Biochemist: The target is the bacterial bleomycin resistance protein: MLSDTAIPTLPSRDLDETIEFYSQLGFQVHFDPAPLNPYVILRRGTIELHFFQLLEIVPAESYGGCYLRVSDVDTLFSEFSEQCLPILGIPRLGTIEGKPWGMREFYVVDPSGNLIRVGQPIS

The starting nanobody, numbered sequentially rather than by an antibody scheme, is: DVQLQESGGGLVQAGGSLRLSCAASGSIRSFLLMGWWRQAPGKEREFVARISRRGHQVLADSVKGRFTISIDSAENTLALQMNRLKPEDTAVYYCFAIHGKRYWGQGTQVTVSS

Backbone model:
Amino acid sequence: MLSDTAIPTLPSRDLDETIEFYSQLGFQVHFDPAPLNPYVILRRGTIELHFFQLLEIVPAESYGGCYLRVSDVDTLFSEFSEQCLPILGIPRLGTIEGKPWGMREFYVVDPSGNLIRVGQPIS
Amino acid sequence: DVQLQESGGGLVQAGGSLRLSCAASGSIRSFLLMGWWRQAPGKEREFVARISRRGHQVLADSVKGRFTISIDSAENTLALQMNRLKPEDTAVYYCFAIHGKRYWGQGTQVTVSS
Repeated sequence: MLSDTAIPTLPSRDLDETIEFYSQLGFQVHFDPAPLNPYVILRRGTIELHFFQLLEIVPAESYGGCYLRVSDVDTLFSEFSEQCLPILGIPRLGTIEGKPWGMREFYVVDPSGNLIRVGQPIS
Repeated sequence: DVQLQESGGGLVQAGGSLRLSCAASGSIRSFLLMGWWRQAPGKEREFVARISRRGHQVLADSVKGRFTISIDSAENTLALQMNRLKPEDTAVYYCFAIHGKRYWGQGTQVTVSS
């Protein structure tokens, strides 16, 4: 059954770097038409992210990002924590916590500076 | 599935050289990325080097000028030439490849004595 969805399309300063980073987090390469089109599609279960090359990105100044609503944020956080990501700088893994808007969330900043927020309703 | 097997590790004195190899079960030219990470006792796994089908090589700053990464298509292997080794290079070295998903080898020990 197909349903309408929105899929994030994010900039990457280095698609090989992006592929390695997200592969470390359990994403798999679904589509990589290189070299003719510097664009990749990564999937983890039902989560799909698209990346286009933008070589001039300054990661600390990036505005890229998205929100991933997931069915089990704690398991996902545990799996990401096992990958020895830095806790400061870029890239990094943020802490998991409950938010006043009713979500339990953490975040990841990828090497290109994209902010990936990950959340699940508390109840 | 891709199977990766490292070889070439061992004990070497500081200043010496070792060449690690990683044999792959599938055609190495079809992989998007291949490379090496390492893990010293009590430390987190650390990136060492990668080479991609896109023609790009990246080495960690700590090994630039000392290590060289290459692919031997005829032997279907990835290599890491490690020169001017330091005690700080002591670690288990893991080969990885990206072909749809990420695959790891089982690791090979490199020990650099002073």

Structural biologist: Every structure and outcome here is predicted, not measured.

Biochemist: What happens with Gly100 to Tyr, in the binder's CDR3?

Structural biologist: It is predicted to be harmful, so the starting design remains the current lead. Gly100 makes a backbone-to-backbone hydrogen bond with the target's Val29, whereas the tyrosine design has no reliable placement on the target. A side chain may be hard to accommodate where the backbones meet.

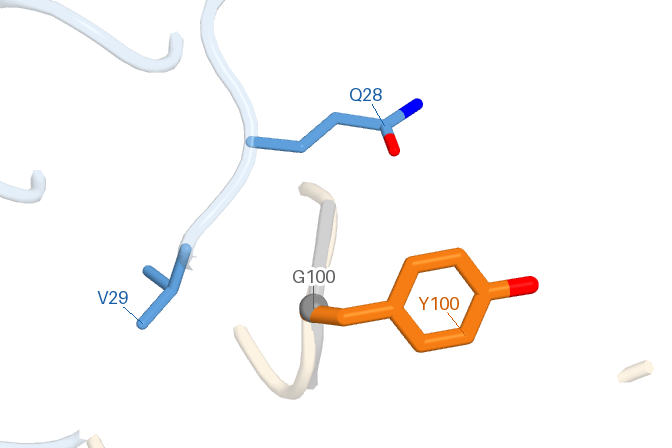
Gly100 to Tyr near target Gln28 and Val29, with the old side chain gray, the new one orange and target residues blue. Dashes in these pictures mark polar contacts in a single prediction; only those that persist from model to model count as bonds in the text.

Biochemist: And Phe96 to His with Arg102 to Asn, both in CDR3?

Structural biologist: That pair is expected to reduce affinity sharply. Phe96 rests against the target's Glu20 and Arg102 against its Gln24, along one helix. With both replaced, no convincing complex emerges, and neither edit can be blamed alone.

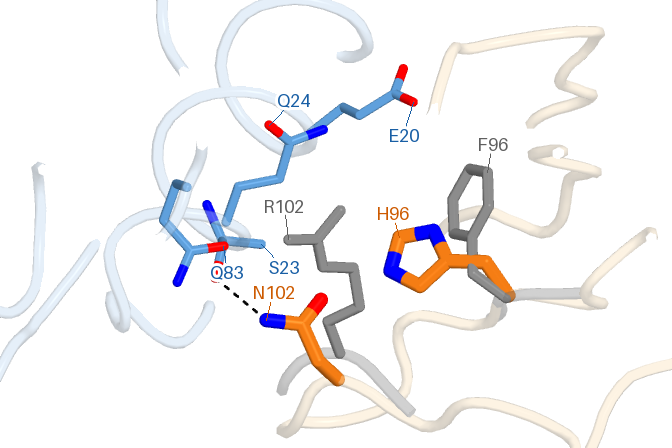
Phe96 to His and Arg102 to Asn, with target Glu20, Ser23, Gln24 and Gln83.

Biochemist: What about Leu32 to Tyr in CDR1 with Ser52 to Asn in CDR2?

Structural biologist: This design outperforms the start in silico and becomes the current lead. Leu32 touches the target's Val29 and Asp32. Tyrosine gives up Val29 but adds its Asp16, Ile19 and Pro33, hydrogen-bonding to Asp16. Asn52 keeps serine's hydrogen bond to that same aspartate. Nearby, the binder's Arg54 loses its salt bridges, while Arg53 gains one to target Asp32. A ring with a hydroxyl plausibly suits this partly greasy, partly acidic patch, though the credit belongs to the pair.

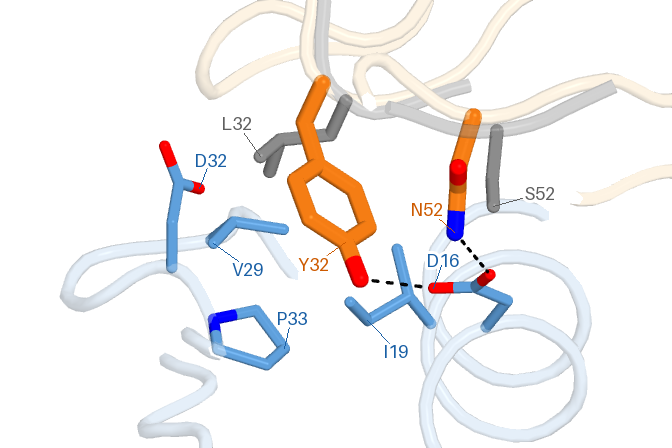
Leu32 to Tyr and Ser52 to Asn, with target Asp16, Ile19, Val29, Asp32 and Pro33.

Biochemist: How does Asn52 to Gln with Arg54 to Asn fare in CDR2?

Structural biologist: It underperforms badly in silico. In the current lead, Asn52 hydrogen-bonds to the target's Asp16 and Arg54 leans on its Pro35. The edited design cannot be placed reliably; perhaps glutamine is too long for one contact, or asparagine too short for the other.

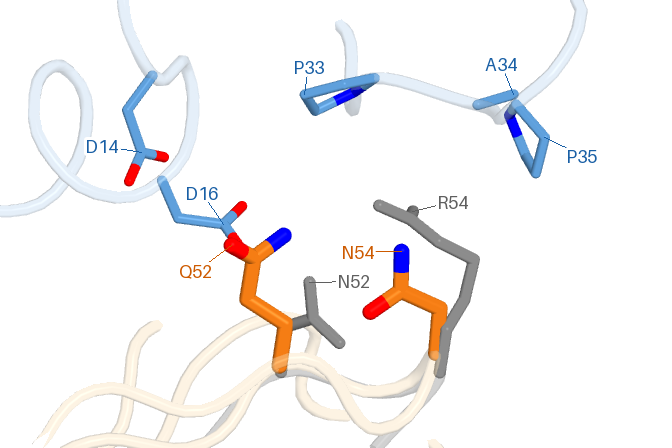
Asn52 to Gln and Arg54 to Asn, overlaid on the earlier pose near target Asp16 and Pro35.

Biochemist: And Tyr32 to Phe with Arg50 to Leu, across CDR1 and CDR2?

Structural biologist: Together they are predicted to be very harmful. Phenylalanine lacks the hydroxyl for bonding to the target's Asp16, and leucine cannot reproduce Arg50's salt bridges to its Asp14 and Glu20. Either loss could explain why no dependable complex appears.

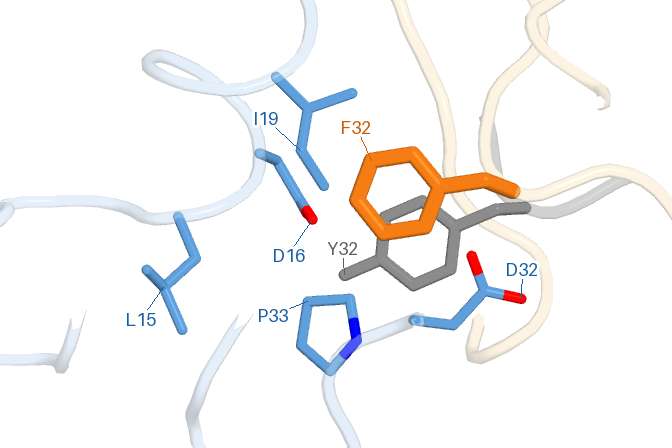
Tyr32 to Phe, overlaid on the earlier pose near target Asp16, Ile19, Asp32 and Pro33.

Biochemist: What comes of Tyr32 to His with Gly100 to Trp?

Structural biologist: They are expected to reduce affinity. His32 hydrogen-bonds to the target's Asp32 and touches its Val29, but loses tyrosine's contacts with Asp16, Ile19 and Pro33. Trp100 keeps the backbone bond to target Val29 and lies against Gln28, so a large residue can fit there. The smaller ring at 32 may be the cost, but the edits aren't separated.

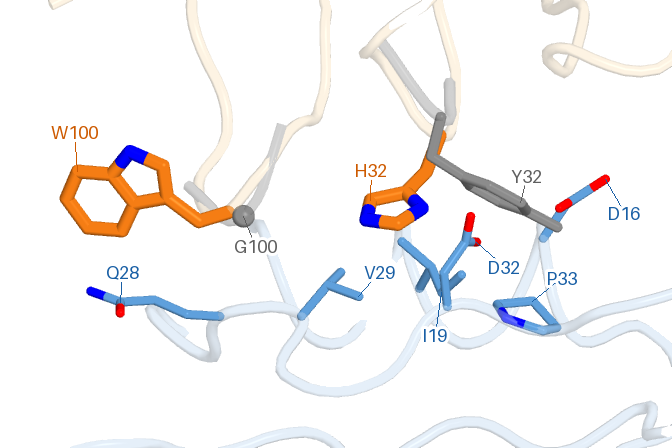
Tyr32 to His and Gly100 to Trp, with target Asp16, Gln28, Val29 and Asp32.

Biochemist: And Gly100 to Glu by itself?

Structural biologist: That edit is predicted to be severely harmful. Where glycine pairs with the backbone of target Val29, glutamate leaves the binding arrangement uncertain. Added negative charge probably sits poorly against an already acidic surface.

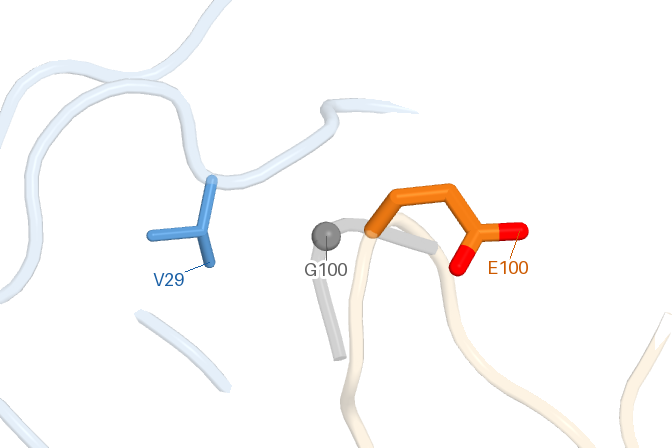
Gly100 to Glu beside target Val29.

Biochemist: What about Phe96 to Asn with Arg102 to Ile?

Structural biologist: This pair is expected to enhance affinity greatly, and both edits join the current lead. Asn96 only grazes the target's Glu20, where phenylalanine pressed against it. Ile102 keeps arginine's contact with target Ser23 but leaves Gln24, which now hydrogen-bonds to the binder's framework Arg45 and meets its Trp104. Smaller side chains may let the framework approach the helix. Size alone can't explain it, given how His96 with Asn102 fares, so isoleucine's nonpolar character may matter too.

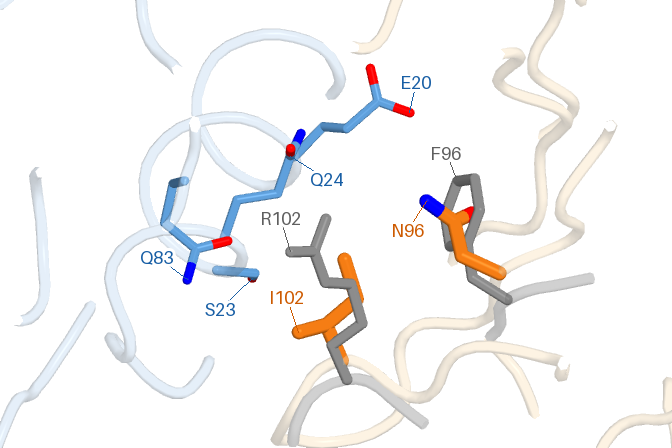
Phe96 to Asn and Arg102 to Ile, with target Glu20, Ser23, Gln24 and Gln83.

Biochemist: How about Arg53 to Lys in CDR2, with Gly100 to Asp?

Structural biologist: In silico, it underperforms by a wide margin. Lys53 preserves the salt bridge to target Asp32, but Asp100 trades the backbone bond with target Val29 for one with Gln28, and the binder's Tyr32 loses its hold on Asp16 and Ile19. Given the glutamate result, I suspect the acid at 100.

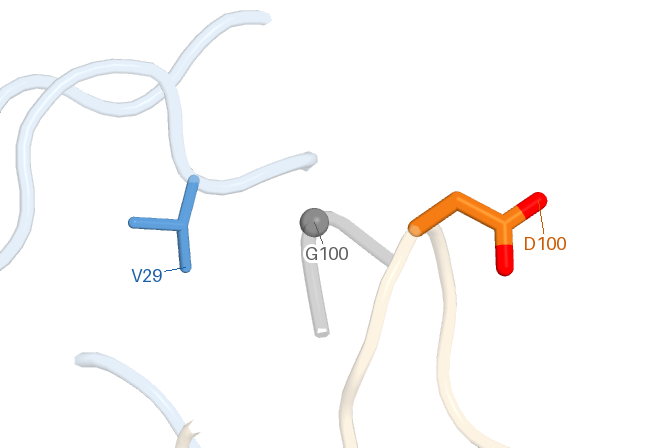
Gly100 to Asp beside target Val29.

Biochemist: And Arg54 to Tyr alone?

Structural biologist: It is predicted to be helpful and is carried forward. Arg54 touches only the target's Pro35, while tyrosine covers both Ala34 and Pro35. With arginine no longer making salt bridges here, a flat ring seems a better partner for this nonpolar stretch of loop.

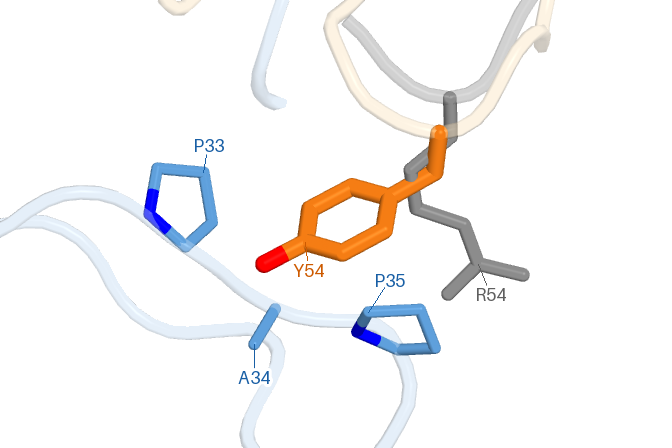
Arg54 to Tyr, with target Pro33, Ala34 and Pro35.

Biochemist: What does Arg50 to His with Tyr54 to Trp do?

Structural biologist: It is expected to reduce affinity substantially. No trustworthy complex emerges. Histidine, shorter and mostly neutral, is unlikely to bridge the target's Asp14 and Glu20 as Arg50 does. Whether tryptophan could replace tyrosine against its Ala34 and Pro35 remains open.

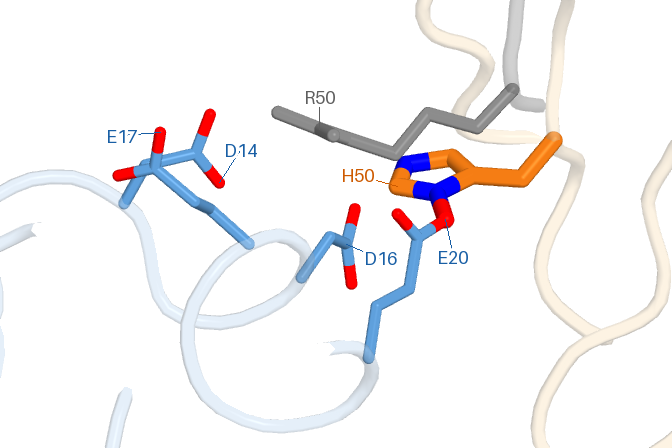
Arg50 to His, with target Asp14, Asp16, Glu17 and Glu20.

Biochemist: And Arg50 to Asn with Val58 to Phe, both in CDR2?

Structural biologist: This design underperforms heavily in silico, with its position on the target unresolved. Asparagine removes the positive charge facing the acidic cluster, while phenylalanine adds bulk where Val58 merely brushes target Asp14. Either could contribute.

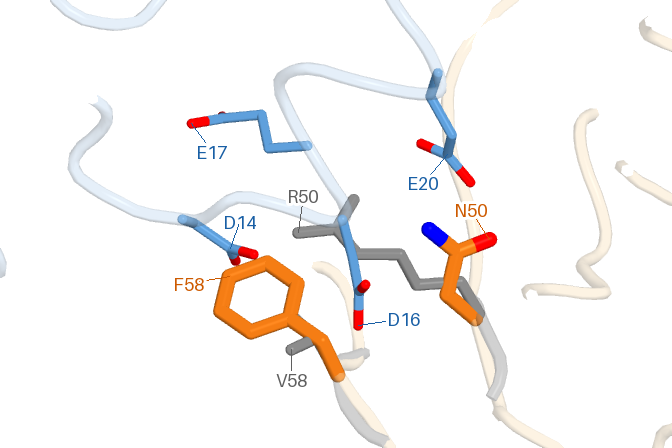
Arg50 to Asn and Val58 to Phe, overlaid on the earlier pose near target Asp14, Glu17 and Glu20.

Biochemist: What about Leu33 to Trp in CDR1, with Arg50 to Lys?

Structural biologist: The combination is predicted to be very harmful, and yields no clear binding mode. The binder's Leu33 sits against target Asp16 and Glu20, which Arg50 also contacts. Tryptophan may crowd that spot, and lysine keeps the charge but lacks arginine's reach and broad hydrogen-bonding head.

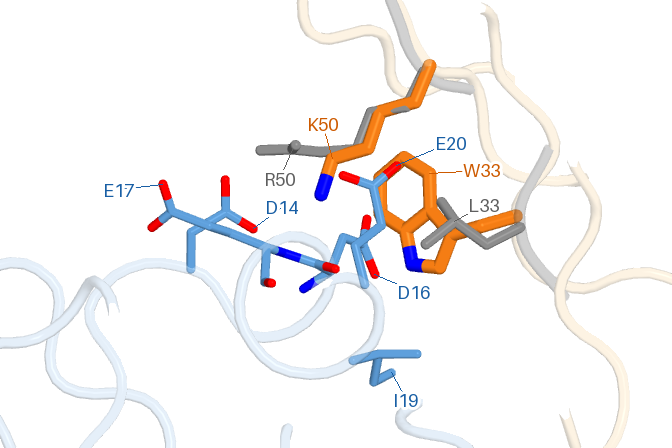
Leu33 to Trp and Arg50 to Lys, overlaid on the earlier pose near target Asp14, Asp16 and Glu20.

Biochemist: How does Tyr54 to Leu compare?

Structural biologist: It underperforms the current lead in silico. Leucine retains the target's Pro35 but loses Ala34, and the binder's Asn52 fits less closely against target Asp16. Like arginine, leucine reaches only the proline, suggesting that tyrosine's breadth matters more than greasiness alone.

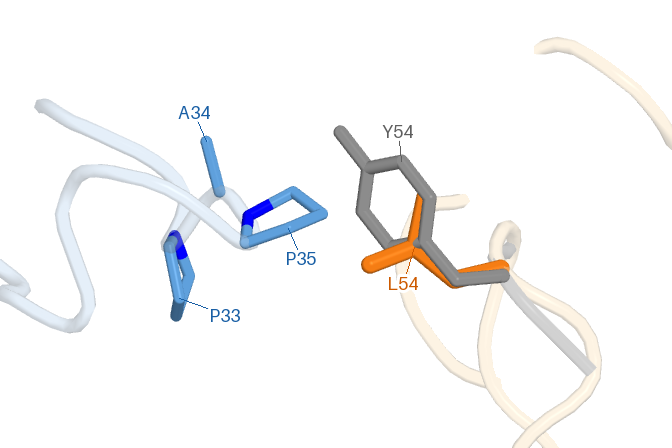
Tyr54 to Leu, with target Pro33, Ala34 and Pro35.

Biochemist: And Leu33 to Arg with Arg50 to Lys?

Structural biologist: These edits are expected to reduce affinity steeply. Both original residues contact the target's Asp16 and Glu20, yet offering more positive charge produces no credible complex. Shape apparently matters as well, although lysine's own effect is not isolated.

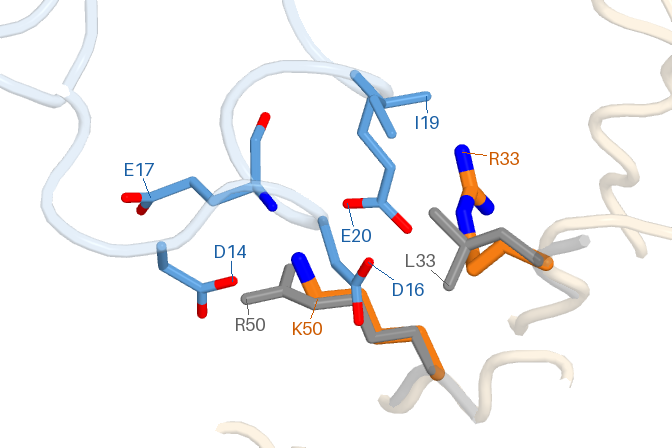
Leu33 to Arg and Arg50 to Lys, overlaid on the earlier pose near target Asp14, Asp16 and Glu20.

Biochemist: What about Ile98 to Val with Ile102 to Phe, in CDR3?

Structural biologist: They are predicted to be harmless but no real gain, so the current lead stays. Val98 keeps the target's Ile19 and loses its Glu20. Phe102 touches target Gln24 as well as Ser23, while the binder's Arg45 and Trp104 lose Gln24. The gains and losses may roughly cancel.

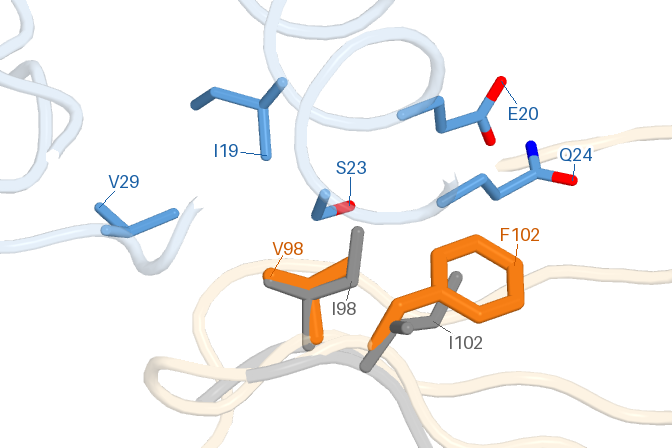
Ile98 to Val and Ile102 to Phe, with target Ile19, Glu20, Ser23 and Gln24.

Biochemist: Which design comes out best overall?

Structural biologist: The one carrying Leu32 to Tyr, Ser52 to Asn, Arg54 to Tyr, Phe96 to Asn and Arg102 to Ile. It far outperforms the start in silico, with a confidently predicted interface: DVQLQESGGGLVQAGGSLRLSCAASGSIRSFYLMGWWRQAPGKEREFVARINRYGHQVLADSVKGRFTISIDSAENTLALQMNRLKPEDTAVYYCNAIHGKIYWGQGTQVTVSS

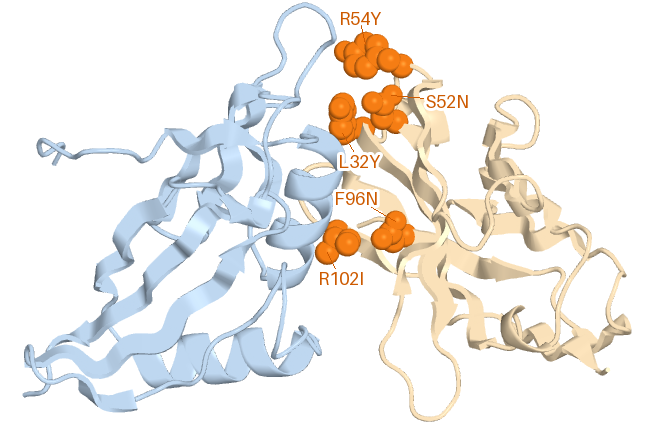
The final complex, with the target pale blue, the binder pale orange and side chains that differ from the start as orange spheres.

Biochemist: So what does this target want from a binder?

Structural biologist: The predictions favor well-fitted partners for its acidic residues: binder Arg50 bridging target Asp14 and Glu20, Tyr32 and Asn52 hydrogen-bonding to its Asp16, and a positive side chain at 53 facing its Asp32. They also favor a broad ring, tyrosine, at binder position 54 over the target's Ala34 and Pro35. Along the helix, they favor nonpolar binder residues at 33, 98 and 102, with Asn96 accompanying Ile102 and framework Arg45 and Trp104 reaching target Gln24. Glycine remains the preferred residue at 100, pairing with the backbone of target Val29.

They disfavor acids at 100 most strongly, and bulky rings there too. Every design replacing Arg50 fares far worse, even with lysine, though each carries a second edit. The predictions therefore favor keeping that arginine, with Leu33 beside it.